Side-chain changes in a minibinder for a bacterial PUA-like domain protein

The target was a bacterial rRNA small subunit methyltransferase F RNA-binding PUA-like domain-containing protein.

Target sequence: MLKQADIGEIKGYLRDRFGIPEDALSGYRFLESGQGTWMTTLEDCDMFVPMKRLEHVGMRLLSRVDTDLEPMTFALQIIGGLATRNVVELDRELLSSLLSVGGISHEFEDLDEGYVIVRYGGQVLGCGLYKGGTLKARFPKGRTEALSVSGLY

Starting binder sequence: NMETRTVKYKSSLGYDVTLDITKIGNRSFVHIYVDGELESVPVIKDATNKQTDEQAKLVVDRFIDGN

Computed backbone of the complex, before any changes:
């Protein structure tokens, strides 16, 4: 069952954890379900111009994990480019390690422990989990496999 | 009245995508599953089944594959 989400909690988390400005989210509504938090457009969506038949888009945004909020990788591809905190830009060697083993033992001095945004080549790849000097990918299984096989990185 | 159908395909980056499509009136509610997880539900209106599939795959290309 969909319910209105706690907008203050969502915007506060994204601002405090990732530095994403609250006004960057003004075009979205937020809904809660058993699967977590969703964001959806309020009006005609122009992010798919010229997709004139697209009335609304709902995207899974946050998943509740214990007392924390995991940002979903595909929503981060929409809003994660605005982040100024807890963002890591990987080089090719670190990305290769992340994809082949699923984790990197590396000290990232500018990262707080917890969920982080992973970038490569200036693009957001998705969510990571940084804990105990280890960064693990939280990408969907298919994304990790596709990147490893294709050599697109 | 209410029509349902399923489309399965691999995205350009190789994700296993399932589109569970429910058409009610002039609107199609497309439940996009990526590797078994529900990630997005675009609503597409005034469209044939072919047009609905094409628009849903553009949503996958844009927001799932990141193109």
């Amino acid at each position: 069952m969909l319910k209105q989400a706690d907008i203050g909690e969502i915007k506060g988390y994204l601002r405090d954890r990732f530095g994403i400005p609250e006004d960057a989210l003004s075009g979205y509504r937020f809904l809660e379900s058993g699967q977590g938090t969703w964001m959806t457009t309020l009006e005609d969506c122009d992010m798919f111009v010229p997709m004139k038949r697209l009335e609304h888009v709902g995207m899974r945004l946050l998943s509740r994990v214990d007392t924390d909020l995991e940002p979903m990788t595909f929503a981060l591809q929409i809003i994660g480019g605005l982040a100024t905190r807890n963002v890591v830009e990987l080089d090719r060697e670190l990305l290769s390690s992340l994809l082949s083993v699923g984790g990197i033992s590396h000290e990232f001095e500018d990262l707080d422990e917890g969920y982080v945004i992973v970038r490569y080549g200036g693009q957001v790849l998705g969510c990571g989990l940084y804990k105990g000097g280890t960064l693990k990918a939280r990408f969907p299984k298919g994304r990790t496999e596709a990147l490893s096989v294709s050599g697109l990185y | 009245n209410m029509e349902t159908r399923t489309v399965k395909y691999k995205s350009s980056l190789g994700y296993d995508v399932t589109l569970d499509i429910t058409k009610i009136g002039n609107r199609s509610f497309v439940h996009i599953y990526v590797d078994g997880e529900l990630e997005s539900v675009p609503v597409i209106k005034d469209a044939t089944n072919k047009q609905t599939d094409e628009q849903a795959k553009l949503v996958v290309d844009r927001f799932i594959d990141g193109n």

All structures and binding effects described here are computed predictions, not measurements.

1. The first design carried S40I, in the binder's fourth strand, where serine had hydrogen-bonded to the backbone of target G58 and rested against M59. The change was predicted to enhance affinity, and the design became the running best. Isoleucine gave up the hydrogen bond and lay against target V57 and M59, while binder F63 lost contact with M59. A nonpolar, β-branched side chain probably suited both the strand and these hydrophobic neighbors.

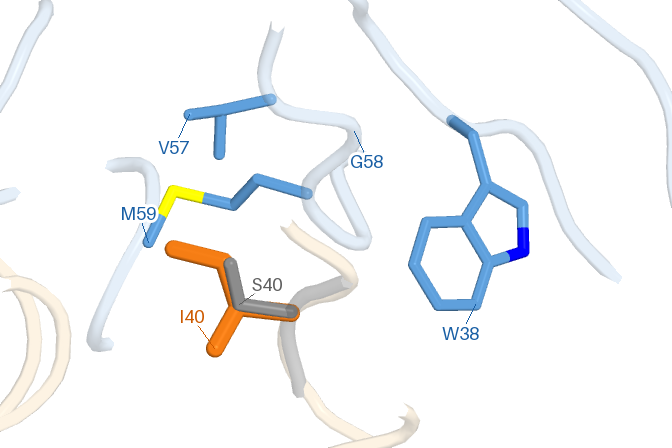
S40I near target W38, V57, G58 and M59, with the old side chain in gray, the new one in orange and target residues in blue. These views use one predicted model apiece and draw its polar contacts as dashes; a bond that most other predictions lack is treated as absent in the text.

2. P42A altered a proline in the same strand that had only grazed target L54, H56 and V57. Predicted binding strength was higher than for the running best, and the change was kept. Alanine made equally little contact, but binder F63 now took over V57 and M59 from I40. Removing proline's backbone constraint may have let the strand and the binder's helix settle better against the target.

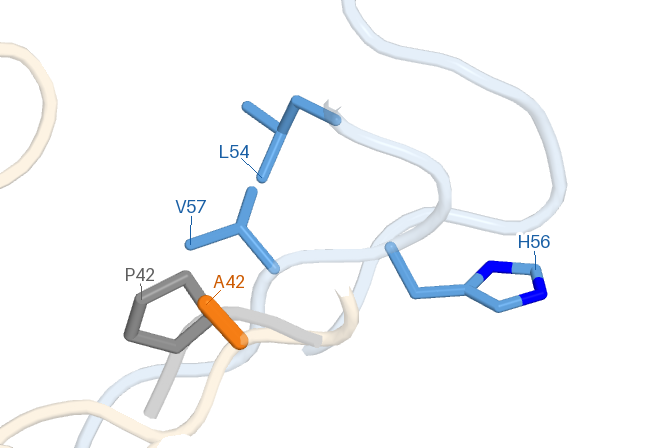
P42A with target L54, H56 and V57.

3. I64L changed a residue near the end of the binder's helix that had leaned on target F74. It weakened the modeled interaction and was dropped. Leucine still reached F74, and its backbone hydrogen-bonded to target R143, but binder E39 lost a salt bridge to target R60 and binder F63 lost its backbone hydrogen bond to Q77. Since the two side chains are isomers, shape was the likely cause.

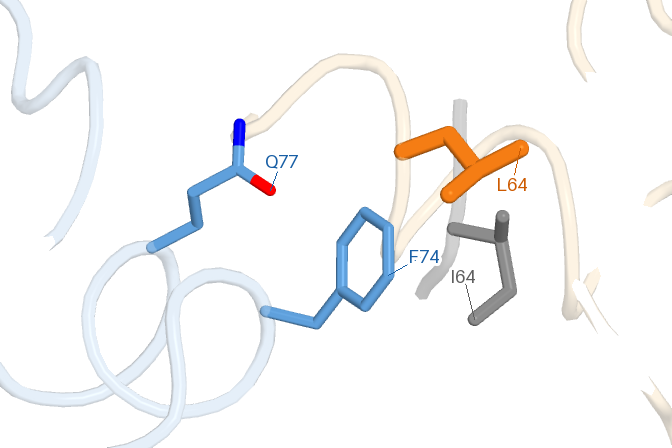
I64L beside target F74 and Q77.

4. The next design examined V43I, at a fourth-strand valine that had paired backbone to backbone with target E55 and H56 and rested against both. Predicted binding was essentially unaffected, so valine stayed. Isoleucine reproduced the same contacts. Main-chain pairing probably mattered most here, and either β-branched residue could support it.

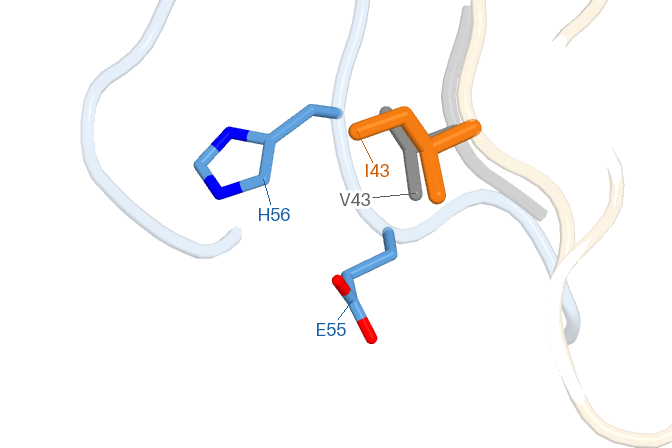
V43I with target E55 and H56.

5. L38V shortened a leucine in the binder's fourth strand that had lain against target W38. Relative to the running best, it seemed to leave predicted complex formation about the same, and it was not adopted. Valine also reached the tryptophan, suggesting that a smaller aliphatic group was enough for this contact.

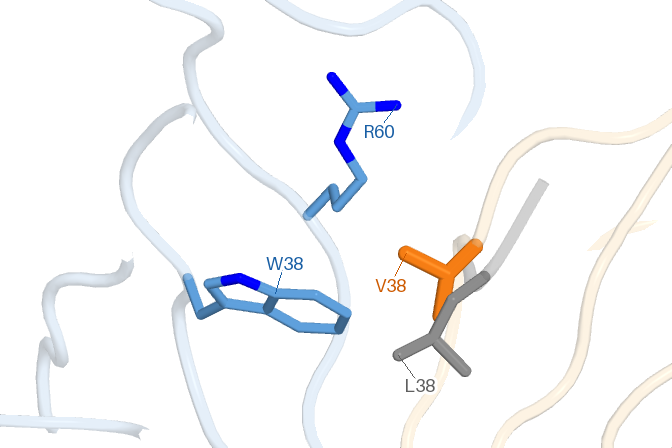
L38V near target W38 and R60.

6. D46E lengthened an acidic residue in the loop after the fourth strand, where the binder's backbone had hydrogen-bonded to target R53. With D46E, the binder was predicted to hold the target about as firmly, and aspartate was retained. Glutamate preserved the bond and added nothing new. A contact made by the main chain would be expected to depend little on side-chain length.

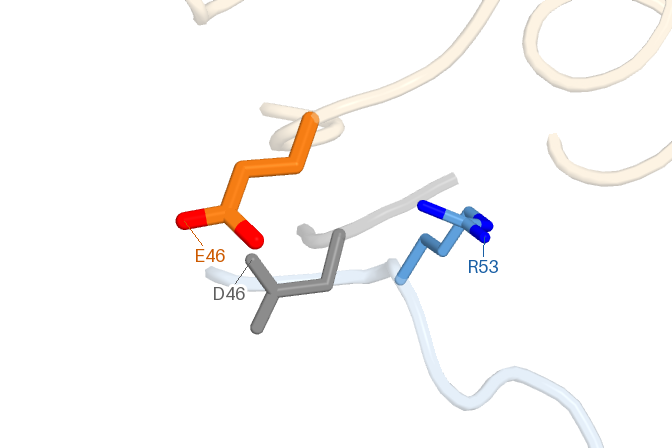
D46E beside target R53.

7. D35E made the same substitution in the loop before the fourth strand, where aspartate had only brushed target G142 in the running best. The change was predicted to be affinity-enhancing and was carried forward with S40I/P42A. Glutamate lay against target K141, and binder L13 gained contact with V149 and S150. The extra methylene probably gave the reach needed to meet the lysine, although no salt bridge was evident.

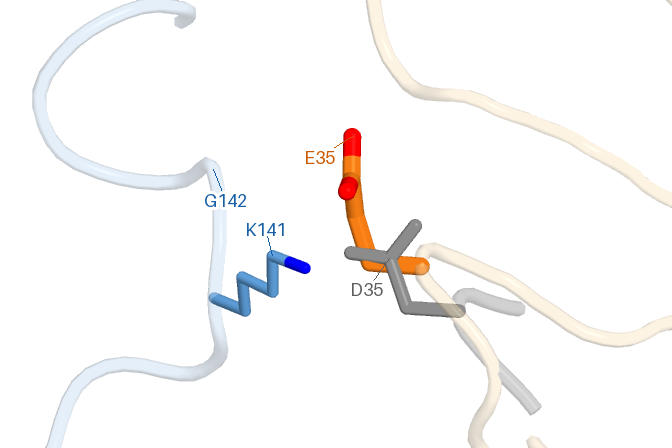
D35E with target K141 and G142.

8. Y15P replaced a tyrosine in the binder's second strand that had nestled among target F74, G142, R143 and A146 and hydrogen-bonded to R143. Predicted binding strength was far lower than for the running best, and tyrosine stayed. Proline made no lasting contact with the target, and binder L13 came away from A146, V149 and S150. Losing the aromatic ring probably removed an anchor for this whole region, and proline may also have distorted the strand.

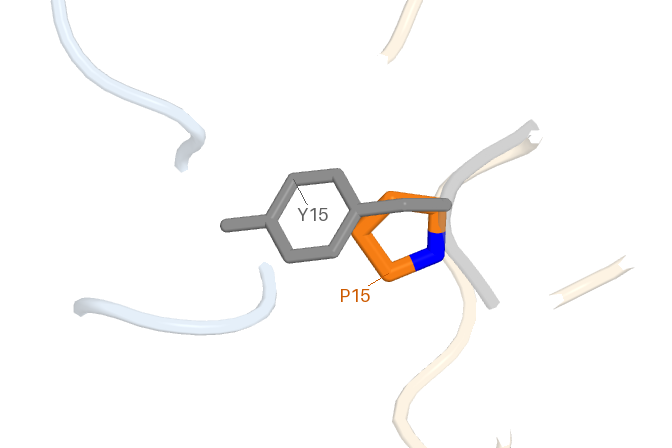
Y15P, with the old binder laid onto the new pose and no target residue near enough to be drawn.

9. E39K reversed the charge of a fourth-strand glutamate that had paired with the backbone of target R60 and rested on F74. It greatly weakened the predicted interaction and was discarded. The variant could not be placed reliably on the target, so no new contacts could be assigned. Repulsion between the lysine and nearby R60 was a plausible cause.

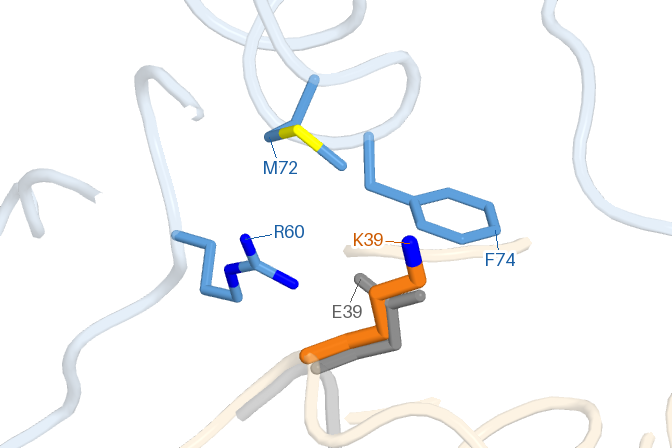
E39K near target R60, M72 and F74.

10. This design examined L38W, which put a large aromatic ring where the binder's leucine had touched target W38. Predicted binding was sharply diminished, and leucine was kept. No dependable model of the complex emerged. As valine had been tolerated, the likeliest reading was that the site accepted modest aliphatic groups but lacked room for an indole.

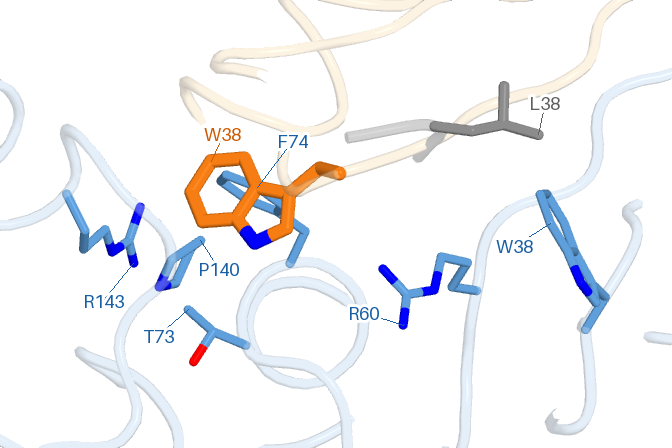
L38W laid onto the earlier design's pose, among target W38, R60, T73, F74, P140 and R143.

11. E39I put a nonpolar residue in place of the binder glutamate that had met target R60 and F74. Relative to the running best, it was predicted to disfavor complex formation and was set aside. Isoleucine kept both the backbone pairing and the F74 contact, and binder E37 formed a salt bridge with R60, but binder L13 lost target V149. The order of glutamate, then isoleucine, then lysine suggested a preference for negative charge beside R60.

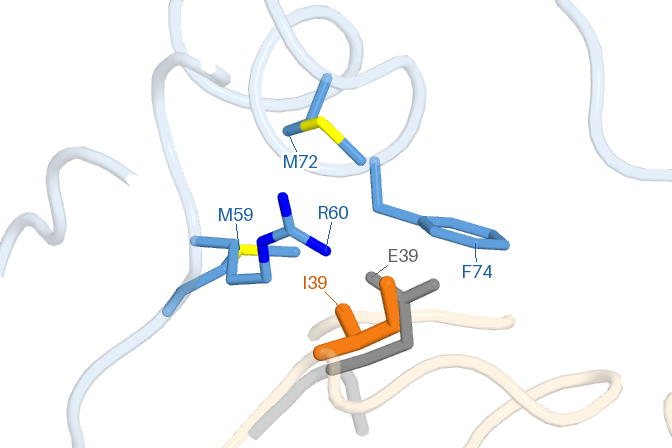
E39I with target M59, R60, M72 and F74.

12. L38V was tried again, now alongside D35E, at the binder leucine that had rested on target W38. With this change, the binder held the target about as firmly in the prediction, and the running best stood. Valine again touched the tryptophan, while binder L13 lost target V149 at no apparent cost. That contact alone therefore seemed a poor guide to the outcome.

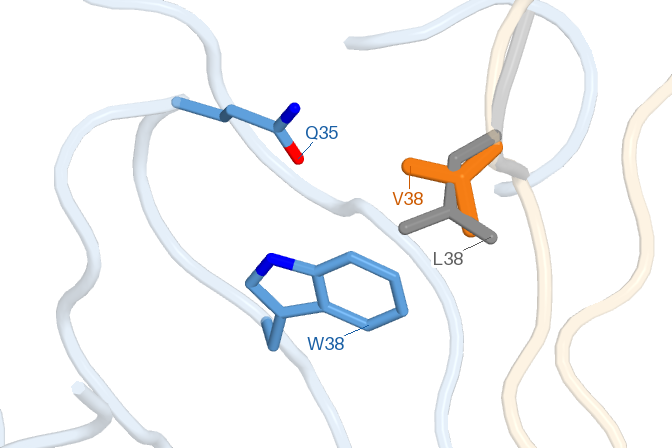
L38V near target Q35 and W38.

13. Q51Y introduced an aromatic ring early in the binder's helix, where glutamine had lain against target R53. The change was predicted to reduce affinity and was not retained. Tyrosine still met R53 and binder E37 gained a salt bridge to R60, but binder Q55 no longer packed against R53, nor binder R27 against target E55. The bulkier ring may have unsettled its neighbors at this end of the interface.

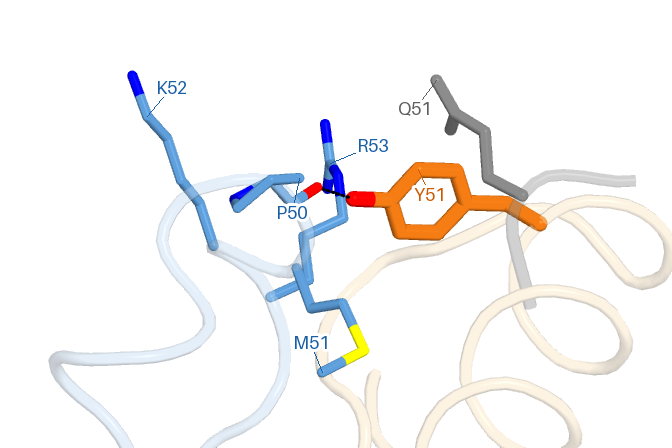
Q51Y with target P50, M51, K52 and R53.

14. I64M placed an unbranched side chain where the binder's isoleucine had contacted target F74 and, through its backbone, hydrogen-bonded to Q77. Predicted binding strength fell far below that of the running best, and isoleucine remained. Methionine kept F74 but lost the bond to Q77. Binder Y15 lost its hydrogen bond to R143 and L13 left V149 and S150, although new contacts formed with target P140 and M51. Since leucine had also fared worse, isoleucine's compact, β-branched shape probably helped to seat the binder.

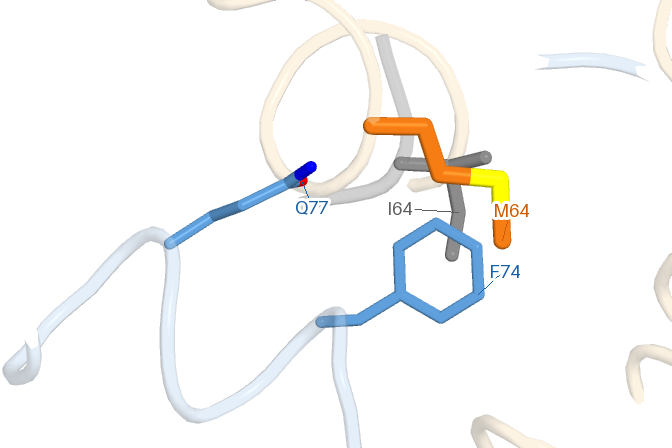
I64M beside target F74 and Q77.

15. L13I moved the branch point of a binder loop residue that had spanned target A146, V149 and S150. It weakened the computed interaction and was left out. Isoleucine reached only A146, binder Y15 lost A146 and its hydrogen bond to R143, and binder E35 shifted from target K141 to P140. The salt bridge from binder E37 to R60 reappeared but did not compensate. Leucine, branching farther from the backbone, probably fitted better along this target helix.

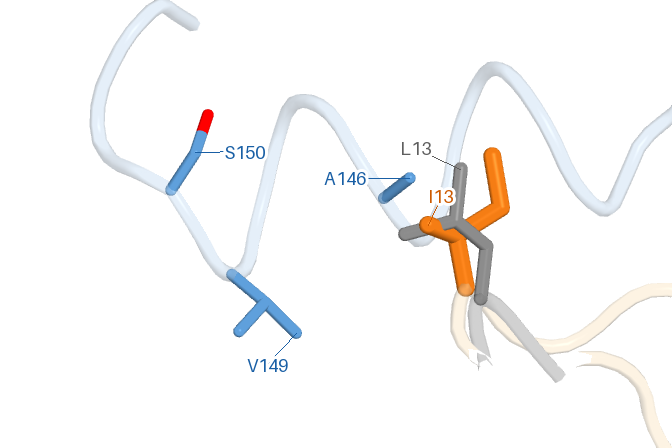
L13I with target A146, V149 and S150.

16. Here Y15E was examined, exchanging the binder tyrosine that had touched target F74, G142, R143 and A146 for an acid. Predicted binding was greatly diminished, and the change was rejected. Glutamate stayed against G142 and R143 and formed a salt bridge with the arginine, but it lost F74 and A146. Binder L13 slid from A146, V149 and S150 to R143. As with proline, the missing ring was the likely problem, and a charge pair did not make up for it.

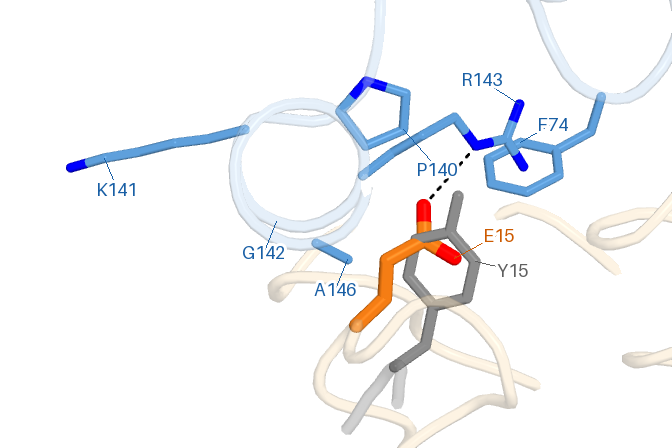
Y15E among target F74, P140, K141, G142, R143 and A146.

17. F63N put a small polar residue in the binder's helix, where phenylalanine had sat against target F48, V57, M59 and I78, with a backbone hydrogen bond to Q77. Relative to the running best, it seemed to disfavor complex formation in the model and was not kept. Asparagine retained only F48 and M59, and binder R62 lost target M51. Salt bridges appeared from binder E37 to target R60 and from binder K45 to target E55, but they apparently could not offset a poorly filled hydrophobic pocket.

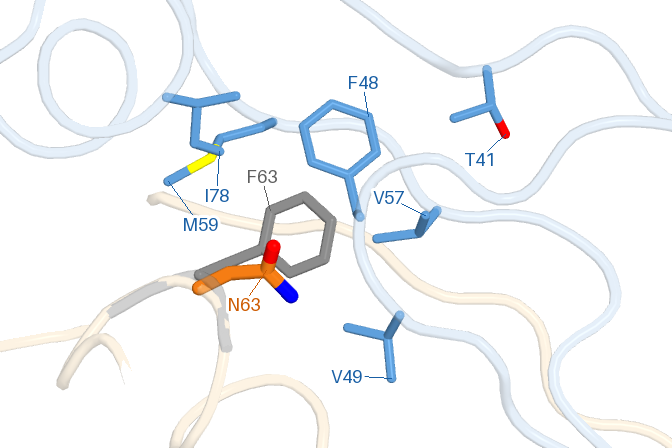
F63N among target T41, F48, V49, V57, M59 and I78.

The best design overall was D35E/S40I/P42A. It was predicted to bind far better than the starting design, and its interface was modeled with confidence.

Final binder sequence: NMETRTVKYKSSLGYDVTLDITKIGNRSFVHIYVEGELEIVAVIKDATNKQTDEQAKLVVDRFIDGN

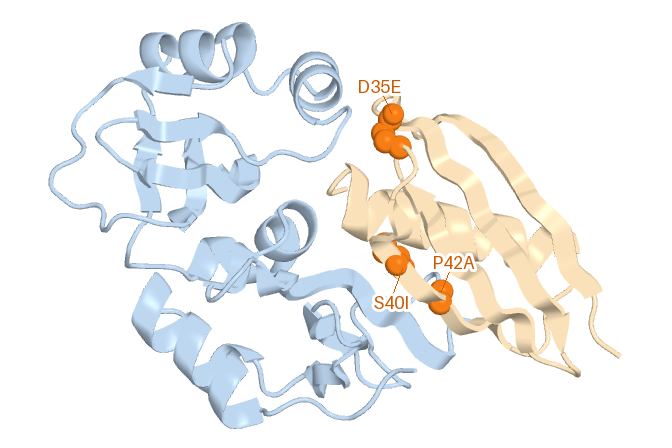
The whole final complex, with the target in pale blue, the binder in pale orange and the side chains that differ from the start as orange spheres.

The predictions favored a binder whose fourth strand paired with the target's backbone from R53 to R60, through binder E39, V41, V43 and K45. Along that strand they preferred an acid at position 39, isoleucine over serine at 40 and alanine over proline at 42, although neither of the latter two residues held a substantial target contact in the final model. Leucine or valine served at 38, and valine or isoleucine at 43.

Around the strand, the predictions favored well-fitted nonpolar side chains: binder Y15 between target F74 and R143, binder L13 along target A146, V149 and S150, binder F63 in the pocket of target F48, V57, M59 and I78, and binder I64 against target F74. Glutamate was preferred to aspartate at binder position 35, where it reached target K141, while either acid served at 46.

They disfavored positive charge at binder position 39, large rings at 38 or 51, and loss of the rings at 15 or 63. Even conservative hydrophobic replacements at 13 and 64 were predicted to be costly, and added salt bridges did not rescue designs that had lost packing.